Sequential Substitutions in an Antibody Fv against a DUF302 Domain-Containing Protein

The surface covered by the binder joined an acidic helical stretch to a neighbouring patch of aromatic and nonpolar residues. It belonged to a DUF302 domain-containing protein from Gammaproteobacteria, and the sequence used may be a single domain of it. The binder was an antibody Fv, with its heavy chain written HC and its light chain LC; residues given without a chain label are the target's. Both chains are numbered sequentially. The structures were modelled and every binding effect was inferred from them, so each outcome below is a prediction, not a measurement.

Target sequence: MFRAISRRSPEDTVAALKEAIESEGMYLLCHIPASTNVAKIGIEAPFHQVMEVFHPAYAARVWAAREDAGIAIPVRGHVYVSSDGAVRVDWQRPSVNLGTYPEPELAVIGRELDPVFERIVSAVNDATA

Starting binder sequence: VH: QVQLQESGPGLVAPSQSLSITCTVSGFSLTTYLMNWVRQPPGKGLEWLGMIFQAGLTLYNSALKSRLSISKDNSKSQVFLKMNSLHTDDTARYYCARYYRRSLDYWGQGTTLTVSS VL: DIVLTQSPASLSASVGETVTITCRASGNAGNNLAWYQQKQGKSPQLLVYYASKLADGVPSRFSGSGSGTQYSLKINSLQPEDFGSYYCQHEDWGILTFGGGTKLEIK

Folding the sequences together gives this model.
Amino acid sequence: MFRAISRRSPEDTVAALKEAIESEGMYLLCHIPASTNVAKIGIEAPFHQVMEVFHPAYAARVWAAREDAGIAIPVRGHVYVSSDGAVRVDWQRPSVNLGTYPEPELAVIGRELDPVFERIVSAVNDATA
Amino acid sequence: QVQLQESGPGLVAPSQSLSITCTVSGFSLTTYLMNWVRQPPGKGLEWLGMIFQAGLTLYNSALKSRLSISKDNSKSQVFLKMNSLHTDDTARYYCARYYRRSLDYWGQGTTLTVSS
Amino acid sequence: DIVLTQSPASLSASVGETVTITCRASGNAGNNLAWYQQKQGKSPQLLVYYASKLADGVPSRFSGSGSGTQYSLKINSLQPEDFGSYYCQHEDWGILTFGGGTKLEIK
């Protein structure tokens, strides 16, 4: 997992992540407002959101190497407020998920994608205004 | 300062190959995607392809069989190669940096003339 | 692929006028539309990204708008340096496409 503790509000943390995803040339394919959905059934919960990031060019390489490795793309992230009040960001490492498969090309793809997601996660505390 | 500068051969005979170099400064090729775009004289802009941070490439499907984009991160250089040139390939060739779904910095371009 | 159709192809206007250039997409382009200015003999420069956001250093007399399939670039109070060609651009899963361009000339 790539991990960060954000100095921003949860909402501003999600906004910073969206900007970083787009700056890396990636796509936010799915944004699941999990705690908002929990609230719809009358349960109060701290902020939780799930984000899934994708690019068809990487997905096509994964499938060409091994068709059932597609579960590893999109790459999932989680933004939440923990019990200590910290805004946390956890993101799957592509090399870990793709590394469960024997095909050497999947390991190559995972290593190519890791820096992309490390930069995305790090952007929540970048000094840029 | 973000700067991009293309250099190429200027004049090339038909059926030969083109090789153009884009040299960049003020940012790292390991963190930004780069694009090639061309413009025939008096005409509009045509996207040729892009290269990702780790070297993955995408190409204009009409030209894909003739194009190759590569880079050398340590030299801050991006390369465009095009084979089997025709006179229709006469154009100004630009490299450009990808940011926020658009091309935020462009080189000045280099002119390729394909003529016998 | 999404095709971008710009109109008009050319336009004559005087300094001080306000002009509008349109870009029609063959399918939903969302906010994924950019505008570029190209002065004669120069490289293109980014004016607008995300349909409506001005790039750094672009004067506020430029504005982009639109969504879905219909987009516009508006230039208020034209200045002498605004004459040239304008291109819209869409990006679809990494594939970039440009409109055919609009040439803005001094009347």
């Amino acid at each position: 997992m790539f991990r960060a503790i954000s100095r921003r509000s949860p909402e501003d943390t999600v906004a910073a992540l969206k900007e970083a995803i787009e700056s890396e040339g990636m796509y936010l394919l799915c944004h699941i407002p999990a705690s908002t959905n929990v609230a719809k059934i009358g349960i109060e919960a701290p902020f939780h959101q799930v984000m899934e990031v994708f690019h068809p060019a990487y997905a096509a390489r994964v499938w060409a190497a091994r068709e059932d490795a597609g579960i590893a793309i999109p790459v999932r992230g989680h933004v939440y407020v923990s019990s200590d009040g910290a805004v946390r960001v956890d993101w799957q490492r592509p090399s870990v998920n793709l590394g469960t498969y024997p095909e050497p090309e999947l390991a190559v793809i995972g290593r190519e994608l890791d820096p992309v997601f490390e930069r995305i996660v790090s952007a929540v505390n970048d000094a840029t205004a | 300062q973000v700067q991009l500068q293309e250099s190429g051969p200027g004049l090339v005979a038909p059926s030969q190959s083109l090789s153009i170099t884009c040299t960049v400064s003020g940012f790292s090729l390991t963190t930004y995607l780069m694009n090639w775009v061309r413009q025939p004289p008096g005409k509009g802009l045509e996207w040729l392809g892009m290269i990702f941070q780790a070297g993955l490439t995408l190409y204009n499907s009409a030209l894909k069989s003739r194009l190759s984009i590569s880079k050398d991160n340590s030299k801050s250089q991006v390369f465009l190669k095009m084979n089997s040139l025709h006179t229709d390939d006469t154009a100004r060739y630009y490299c450009a940096r990808y940011y926020r779904r658009s091309l935020d910095y462009w080189g000045q371009g280099t002119t390729l003339t394909v003529s016998s | 692929d999404i095709v971008l159709t710009q109109s008009p192809a050319s336009l004559s206007a005087s300094v001080g006028e306000t002009v509008t250039i349109t870009c029609r997409a063959s399918g939903n382009a969302g906010n994924n539309l950019a505008w570029y200015q190209q002065k004669q003999g120069k490289s293109p420069q980014l004016l607008v990204y995300y349909a409506s956001k001005l790039a750094d250093g672009v004067p506020s007399r430029f504005s982009g708008s639109g969504s879905g399939t219909q987009y516009s670039l508006k230039i208020n109070s034209l200045q002498p340096e605004d004459f040239g060609s304008y291109y819209c651009q869409h990006e679809d899963w990494g594939i970039l496409t440009f409109g055919g361009g609009t040439k803005l000339e001094i009347k």

The acidic side of the site held E19, E22 and E24, with S23 and G25 among them and E112 on another helix. Strand residues Y27 and F54, loop residue H55 and helix residues P56, A57 and Y58 formed the less polar side, and R61 and R119 added positive charge. In the starting model, HC CDR-H3 met the acidic stretch: HC R100 formed a salt bridge with E19, while HC Y98 and HC Y99 touched G25 and S23. CDR-H2 spanned both sides, with HC Q53 hydrogen-bonded to E24 and HC F52 and HC L56 lying against the H55 to Y58 segment. The light chain reached E22 through LC Y50 and Y27 through LC E91, LC W93 and LC G94. This design was the first incumbent.

1. The first round made one change in CDR-H3, HC R101N. The outcome was a large predicted destabilization of the complex with the target, and the incumbent stayed in place. HC R101 had rested against E22 and Y27 and had hydrogen-bonded to the backbone of M26. With asparagine the model gave no reliable placement, so no replacement contacts could be read. The shorter side chain probably could not span the same group of target residues.

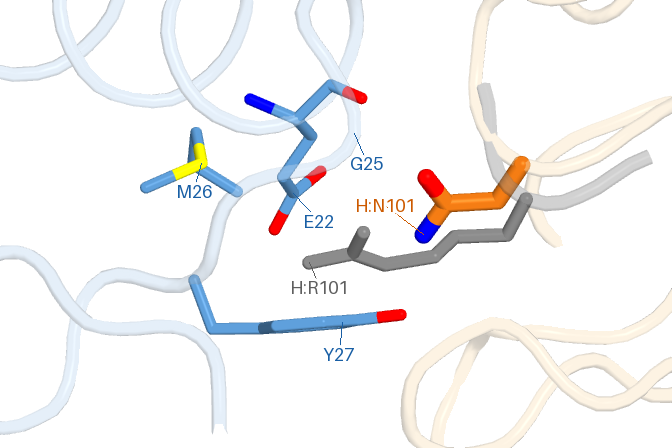
Close-up of HC R101N, with the old side chain in gray, the new one in orange and target residues E22, G25, M26 and Y27 in blue. Only one of the repeated predictions is pictured each time, with dashes for its possible hydrogen bonds; the text follows the consensus of the predictions, so the two can differ.

2. The second round paired HC F52V in CDR-H2 with HC R100M in CDR-H3. The binder with both changes was predicted to be a much weaker hit than the incumbent, which was kept. HC F52 had covered H55 and Y58, and HC R100 had paired with E19; neither new residue was placed with confidence. Methionine carries no charge, so it could not have kept the salt bridge, and this may have contributed. The round did not separate that loss from the loss of the aromatic ring at HC 52.

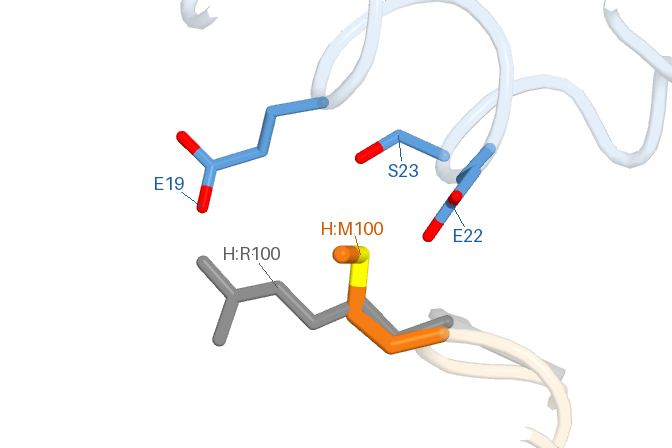
Close-up of HC R100M, with target residues E19, E22 and S23.

3. The third round combined HC R100K in CDR-H3 with LC E91D in CDR-L3. Under these changes the predicted affinity of the binder moved upward, and both were carried into a new incumbent. HC K100 kept the salt bridge with E19 and also lay against that residue. LC D91 kept the hydrogen bond to Y27 that LC E91 had made. Both changes preserved charge, which probably explains why the contacts survived, but the gain could not be assigned to either one.

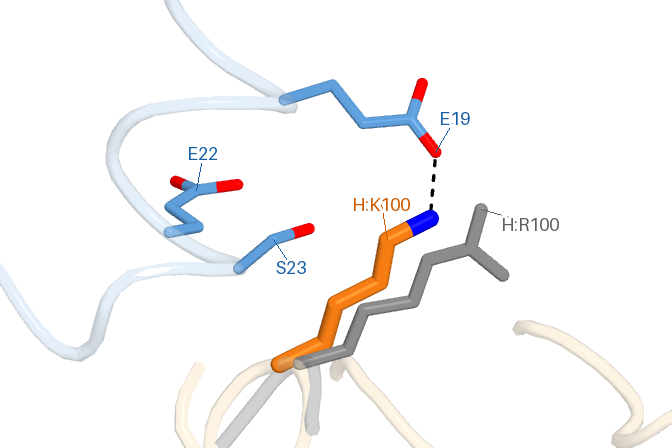
Close-up of HC R100K, with target residues E19, E22 and S23.

4. The fourth round changed only CDR-H2, with HC F52Y. Its predicted effect on binding was neutral, and the incumbent was retained. HC F52 had rested against H55 and Y58; HC Y52 touched G25 and H55 and gained a hydrogen bond to H55. Elsewhere, HC L58 lost its contact with A57 and HC Y99 its contact with S23. The added polar contact may have been offset by these losses.

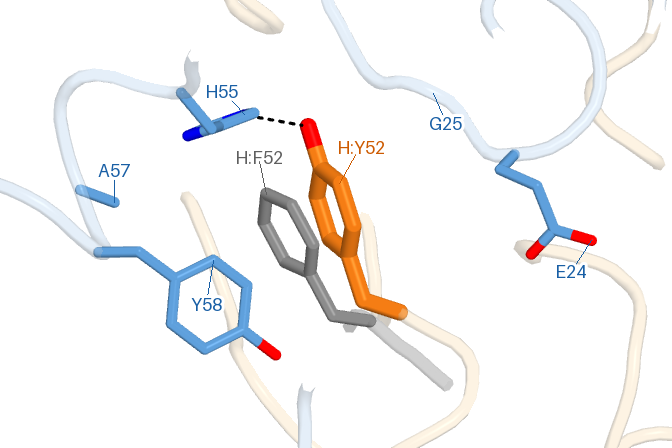
Close-up of HC F52Y, with target residues E24, G25, H55, A57 and Y58.

5. The fifth round made three heavy-chain changes, HC L56W in CDR-H2 with HC Y98S and HC R101T in CDR-H3. Applied to the incumbent, the set was predicted to disfavor binding strongly, and it was not adopted. HC L56 had covered A57, Y58 and R61, HC Y98 had touched G25, and HC R101 had joined E22, Y27 and the M26 backbone. None of the three new side chains had a dependable position. Serine and threonine are both much smaller than the residues they replaced, so lost reach in CDR-H3 is a plausible cause, though the share due to HC L56W remained unknown.

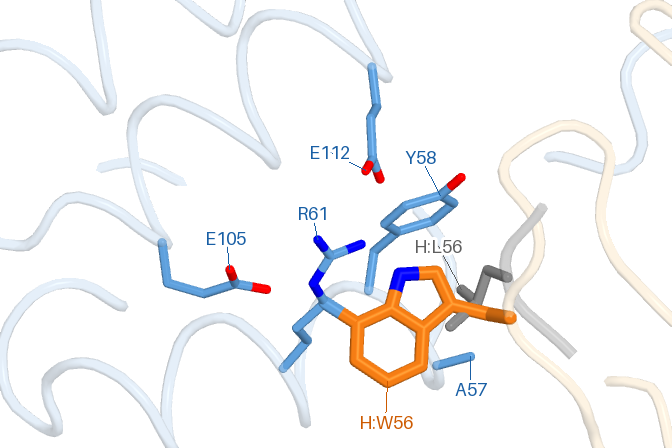
Close-up of HC L56W, with target residues A57, Y58, R61, E105 and E112.

6. The sixth round returned to CDR-H2 with the single change HC F52W. The outcome was again a large predicted destabilization of the complex, and the incumbent was unchanged. The phenylalanine had lain against H55 and Y58, whereas the tryptophan could not be positioned with confidence. Tryptophan is aromatic too, so its greater bulk is the likelier difficulty at this position.

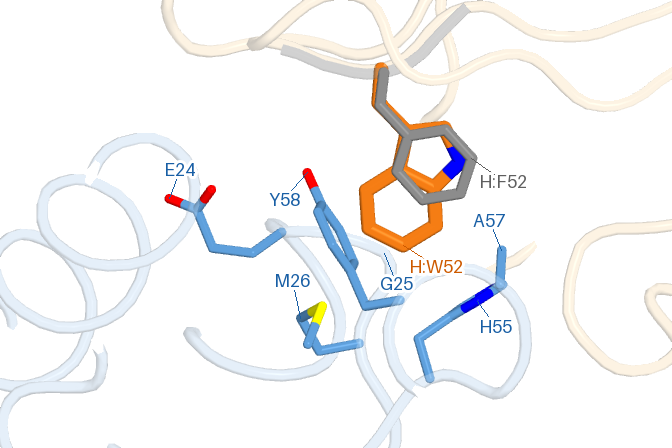
Close-up of HC F52W, with target residues E24, G25, M26, H55, A57 and Y58.

7. The seventh round tested HC L58Y, also in CDR-H2. The binder carrying it was predicted to be a far weaker hit than the incumbent, which therefore stood. HC L58 had made a modest nonpolar contact with A57, and no trustworthy contact was modelled for the tyrosine. The larger, more polar side chain may have fitted poorly beside this small residue.

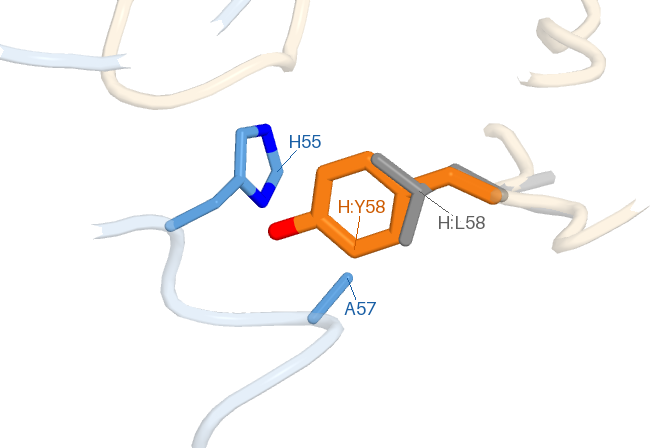
Close-up of HC L58Y, with target residues H55 and A57.

8. The eighth round joined HC Y99F and HC R101K in CDR-H3 to LC N32R in CDR-L1. Under the three changes the predicted affinity did not move appreciably, and none was carried forward. HC F99 lost the contact that HC Y99 had made with S23. HC K101 kept the contacts with E22, Y27 and the M26 backbone and added a salt bridge with E22, while LC R32 lay against Y27 more fully than LC N32 had. Lysine's positive charge suits the acidic E22, but the round could not show whether gains and losses had cancelled.

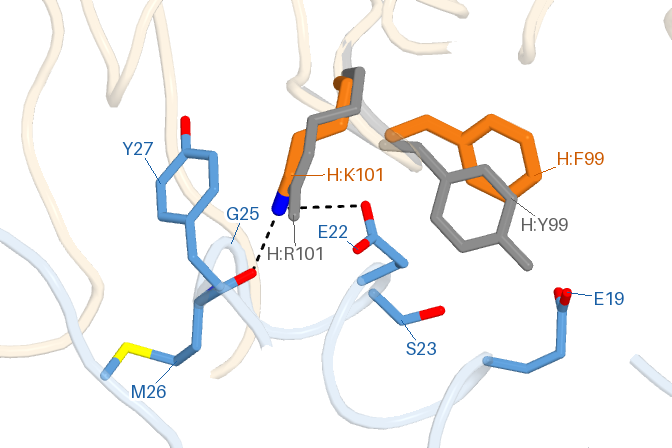
Close-up of HC R101K and HC Y99F, with target residues E19, E22, S23, G25, M26 and Y27.

9. The ninth round placed HC R101K in CDR-H3 together with LC D91S in CDR-L3. The predicted effect on binding was strongly negative, and the incumbent remained. HC R101 had contacted E22, Y27 and the M26 backbone, and LC D91 had hydrogen-bonded to Y27; neither replacement was placed reliably. HC R101K had been tolerated in the preceding round's combination, so suspicion falls on the loss of the acidic side chain at LC 91, although LC D91S was not tested alone.

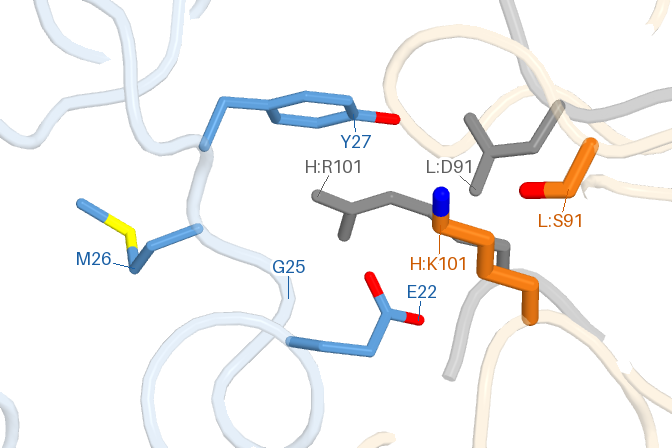
Close-up of HC R101K and LC D91S, with target residues E22, G25, M26 and Y27.

10. The tenth round made the single change LC Y50R in CDR-L2. Applied to the incumbent, it was predicted to favor binding, and it was carried forward. LC Y50 had touched E22 and hydrogen-bonded to it; LC R50 kept the touch and formed a salt bridge with the same residue. Placing a positive charge opposite a glutamate is the probable reason for the gain.

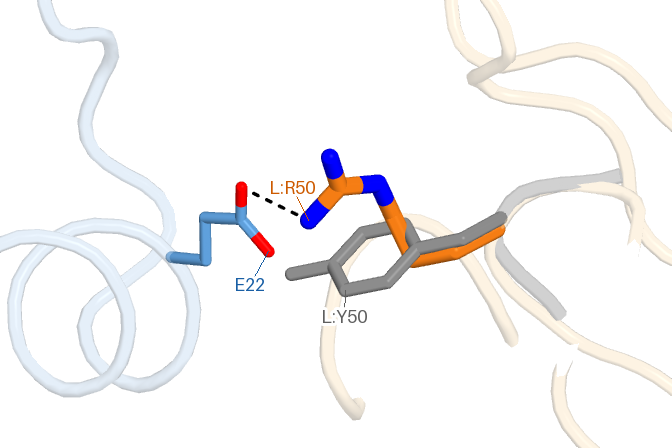
Close-up of LC Y50R, with target residue E22.

11. The eleventh round combined HC Y98W in CDR-H3 with LC R50K and LC A55L in CDR-L2. The outcome was a predicted stabilization of the complex, and all three changes entered the new incumbent. HC W98 kept the contact with G25, added S23 and hydrogen-bonded to the E22 backbone. LC K50 formed salt bridges with both E19 and E22, whereas LC R50 had reached only E22. LC 55 made no lasting contact before or after. HC L33 newly touched E24 and G25 and LC D91 newly touched Y27, while HC R101 lost its hydrogen bond to the M26 backbone. The larger aromatic surface at HC 98 may have helped, but the three changes were not separated.

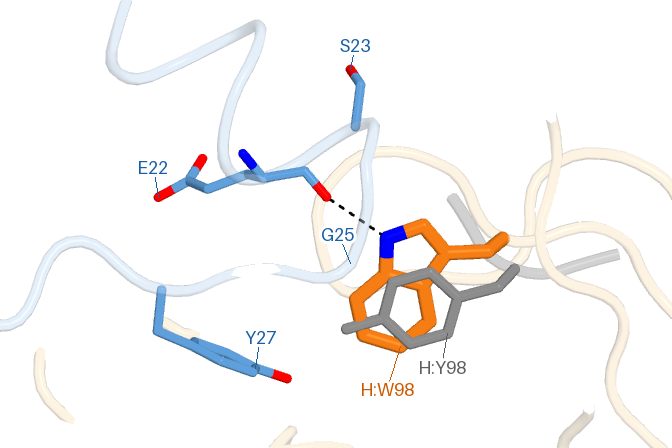
Close-up of HC Y98W, with target residues E22, S23, G25 and Y27.

12. The twelfth round tested HC L56K alone in CDR-H2. The binder with this change was predicted to be a much weaker hit than the incumbent, which was kept. HC L56 had covered A57, Y58 and R61, and the lysine had no dependable placement. A positive charge close to R61, in place of a nonpolar side chain, was probably unfavorable.

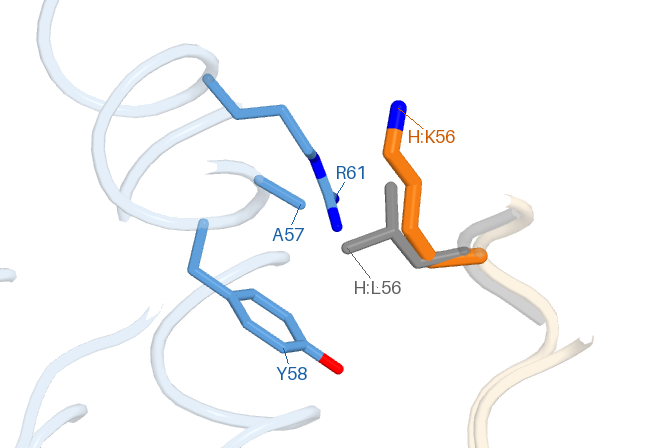
Close-up of HC L56K, with target residues A57, Y58 and R61.

13. The thirteenth round brought together HC L56F in CDR-H2, HC R101Y in CDR-H3 and LC K50F in CDR-L2. Under them the predicted affinity moved downward, and the incumbent was retained. HC F56 kept A57 and R61 but lost Y58. HC Y101 still touched E22 and Y27 and hydrogen-bonded to the M26 backbone. LC F50 lay against E22 but gave up the salt bridges with E19 and E22, a likely cost of removing the charge. HC K100 gained a contact with E22, while HC L33 lost E24 and G25 and HC W98 lost its hydrogen bond to the E22 backbone. No single change could be held responsible.

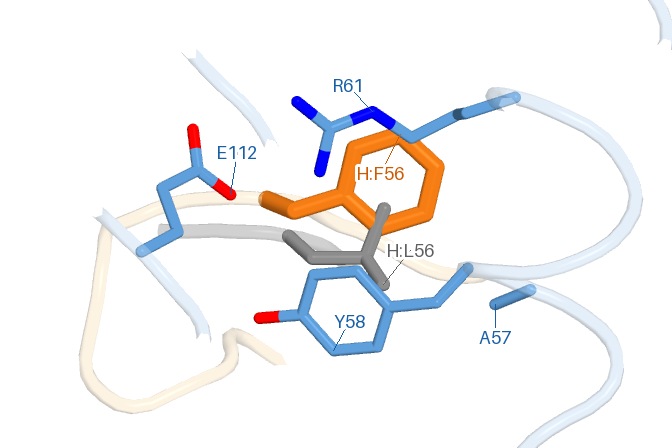
Close-up of HC L56F, with target residues A57, Y58, R61 and E112.

14. The fourteenth round paired HC T31K in CDR-H1 with HC L58R in CDR-H2. The predicted effect on binding was strongly negative, and neither change was adopted. HC T31 had rested against R119, and HC L58 by then had only a marginal contact with H55. Neither new side chain was placed with confidence. Setting a lysine near R119 may have introduced repulsion between like charges, but the effect of HC L58R was not isolated.

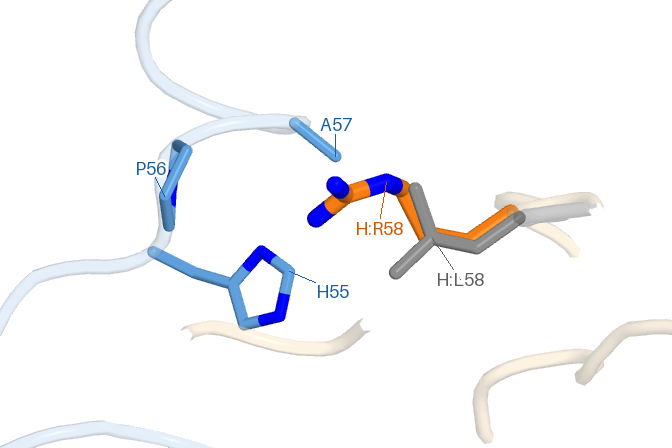
Close-up of HC L58R, with target residues H55, P56 and A57.

The overall best design was therefore the incumbent formed in round 11, which was predicted to bind far better than the starting design. It carried HC Y98W, HC R100K, LC Y50K, LC A55L and LC E91D.

Final binder sequence: VH: QVQLQESGPGLVAPSQSLSITCTVSGFSLTTYLMNWVRQPPGKGLEWLGMIFQAGLTLYNSALKSRLSISKDNSKSQVFLKMNSLHTDDTARYYCARWYKRSLDYWGQGTTLTVSS VL: DIVLTQSPASLSASVGETVTITCRASGNAGNNLAWYQQKQGKSPQLLVYKASKLLDGVPSRFSGSGSGTQYSLKINSLQPEDFGSYYCQHDDWGILTFGGGTKLEIK

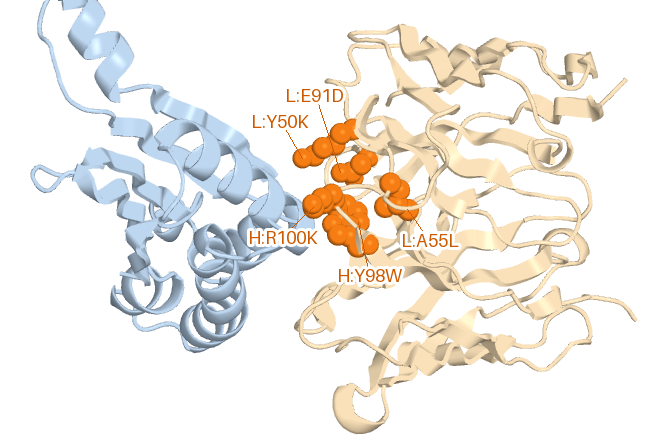
The whole final complex, with the target in pale blue, the binder in pale orange and the side chains that differ from the start as orange spheres.

For this target, the predictions favored a binder that set positive charge against the acidic helix and kept compact, nonpolar contacts beside it. Lysine at HC 100 and LC 50 answered E19 and E22, and LC K53, present from the start, also paired with E19 in the final model. The clearest single result was the gain from arginine over tyrosine at LC 50; lysine there was favored only in company. HC 101 called for a side chain long enough to reach E22 and Y27: asparagine alone was strongly disfavored, while lysine was tolerated in one combination. An acidic residue at LC 91 kept the bond to Y27, and its replacement by serine was suspect but not proven harmful. In CDR-H2, HC 52 favored phenylalanine or tyrosine over the bulkier tryptophan, and leucine was best kept at HC 56, where lysine failed alone, and at HC 58, where tyrosine did. Tryptophan at HC 98 appeared in the best design, though its own share of the gain remained open. The predictions advised against adding positive charge near R61 and, more tentatively, near R119, and against trading the charged residues that face the glutamates for neutral ones.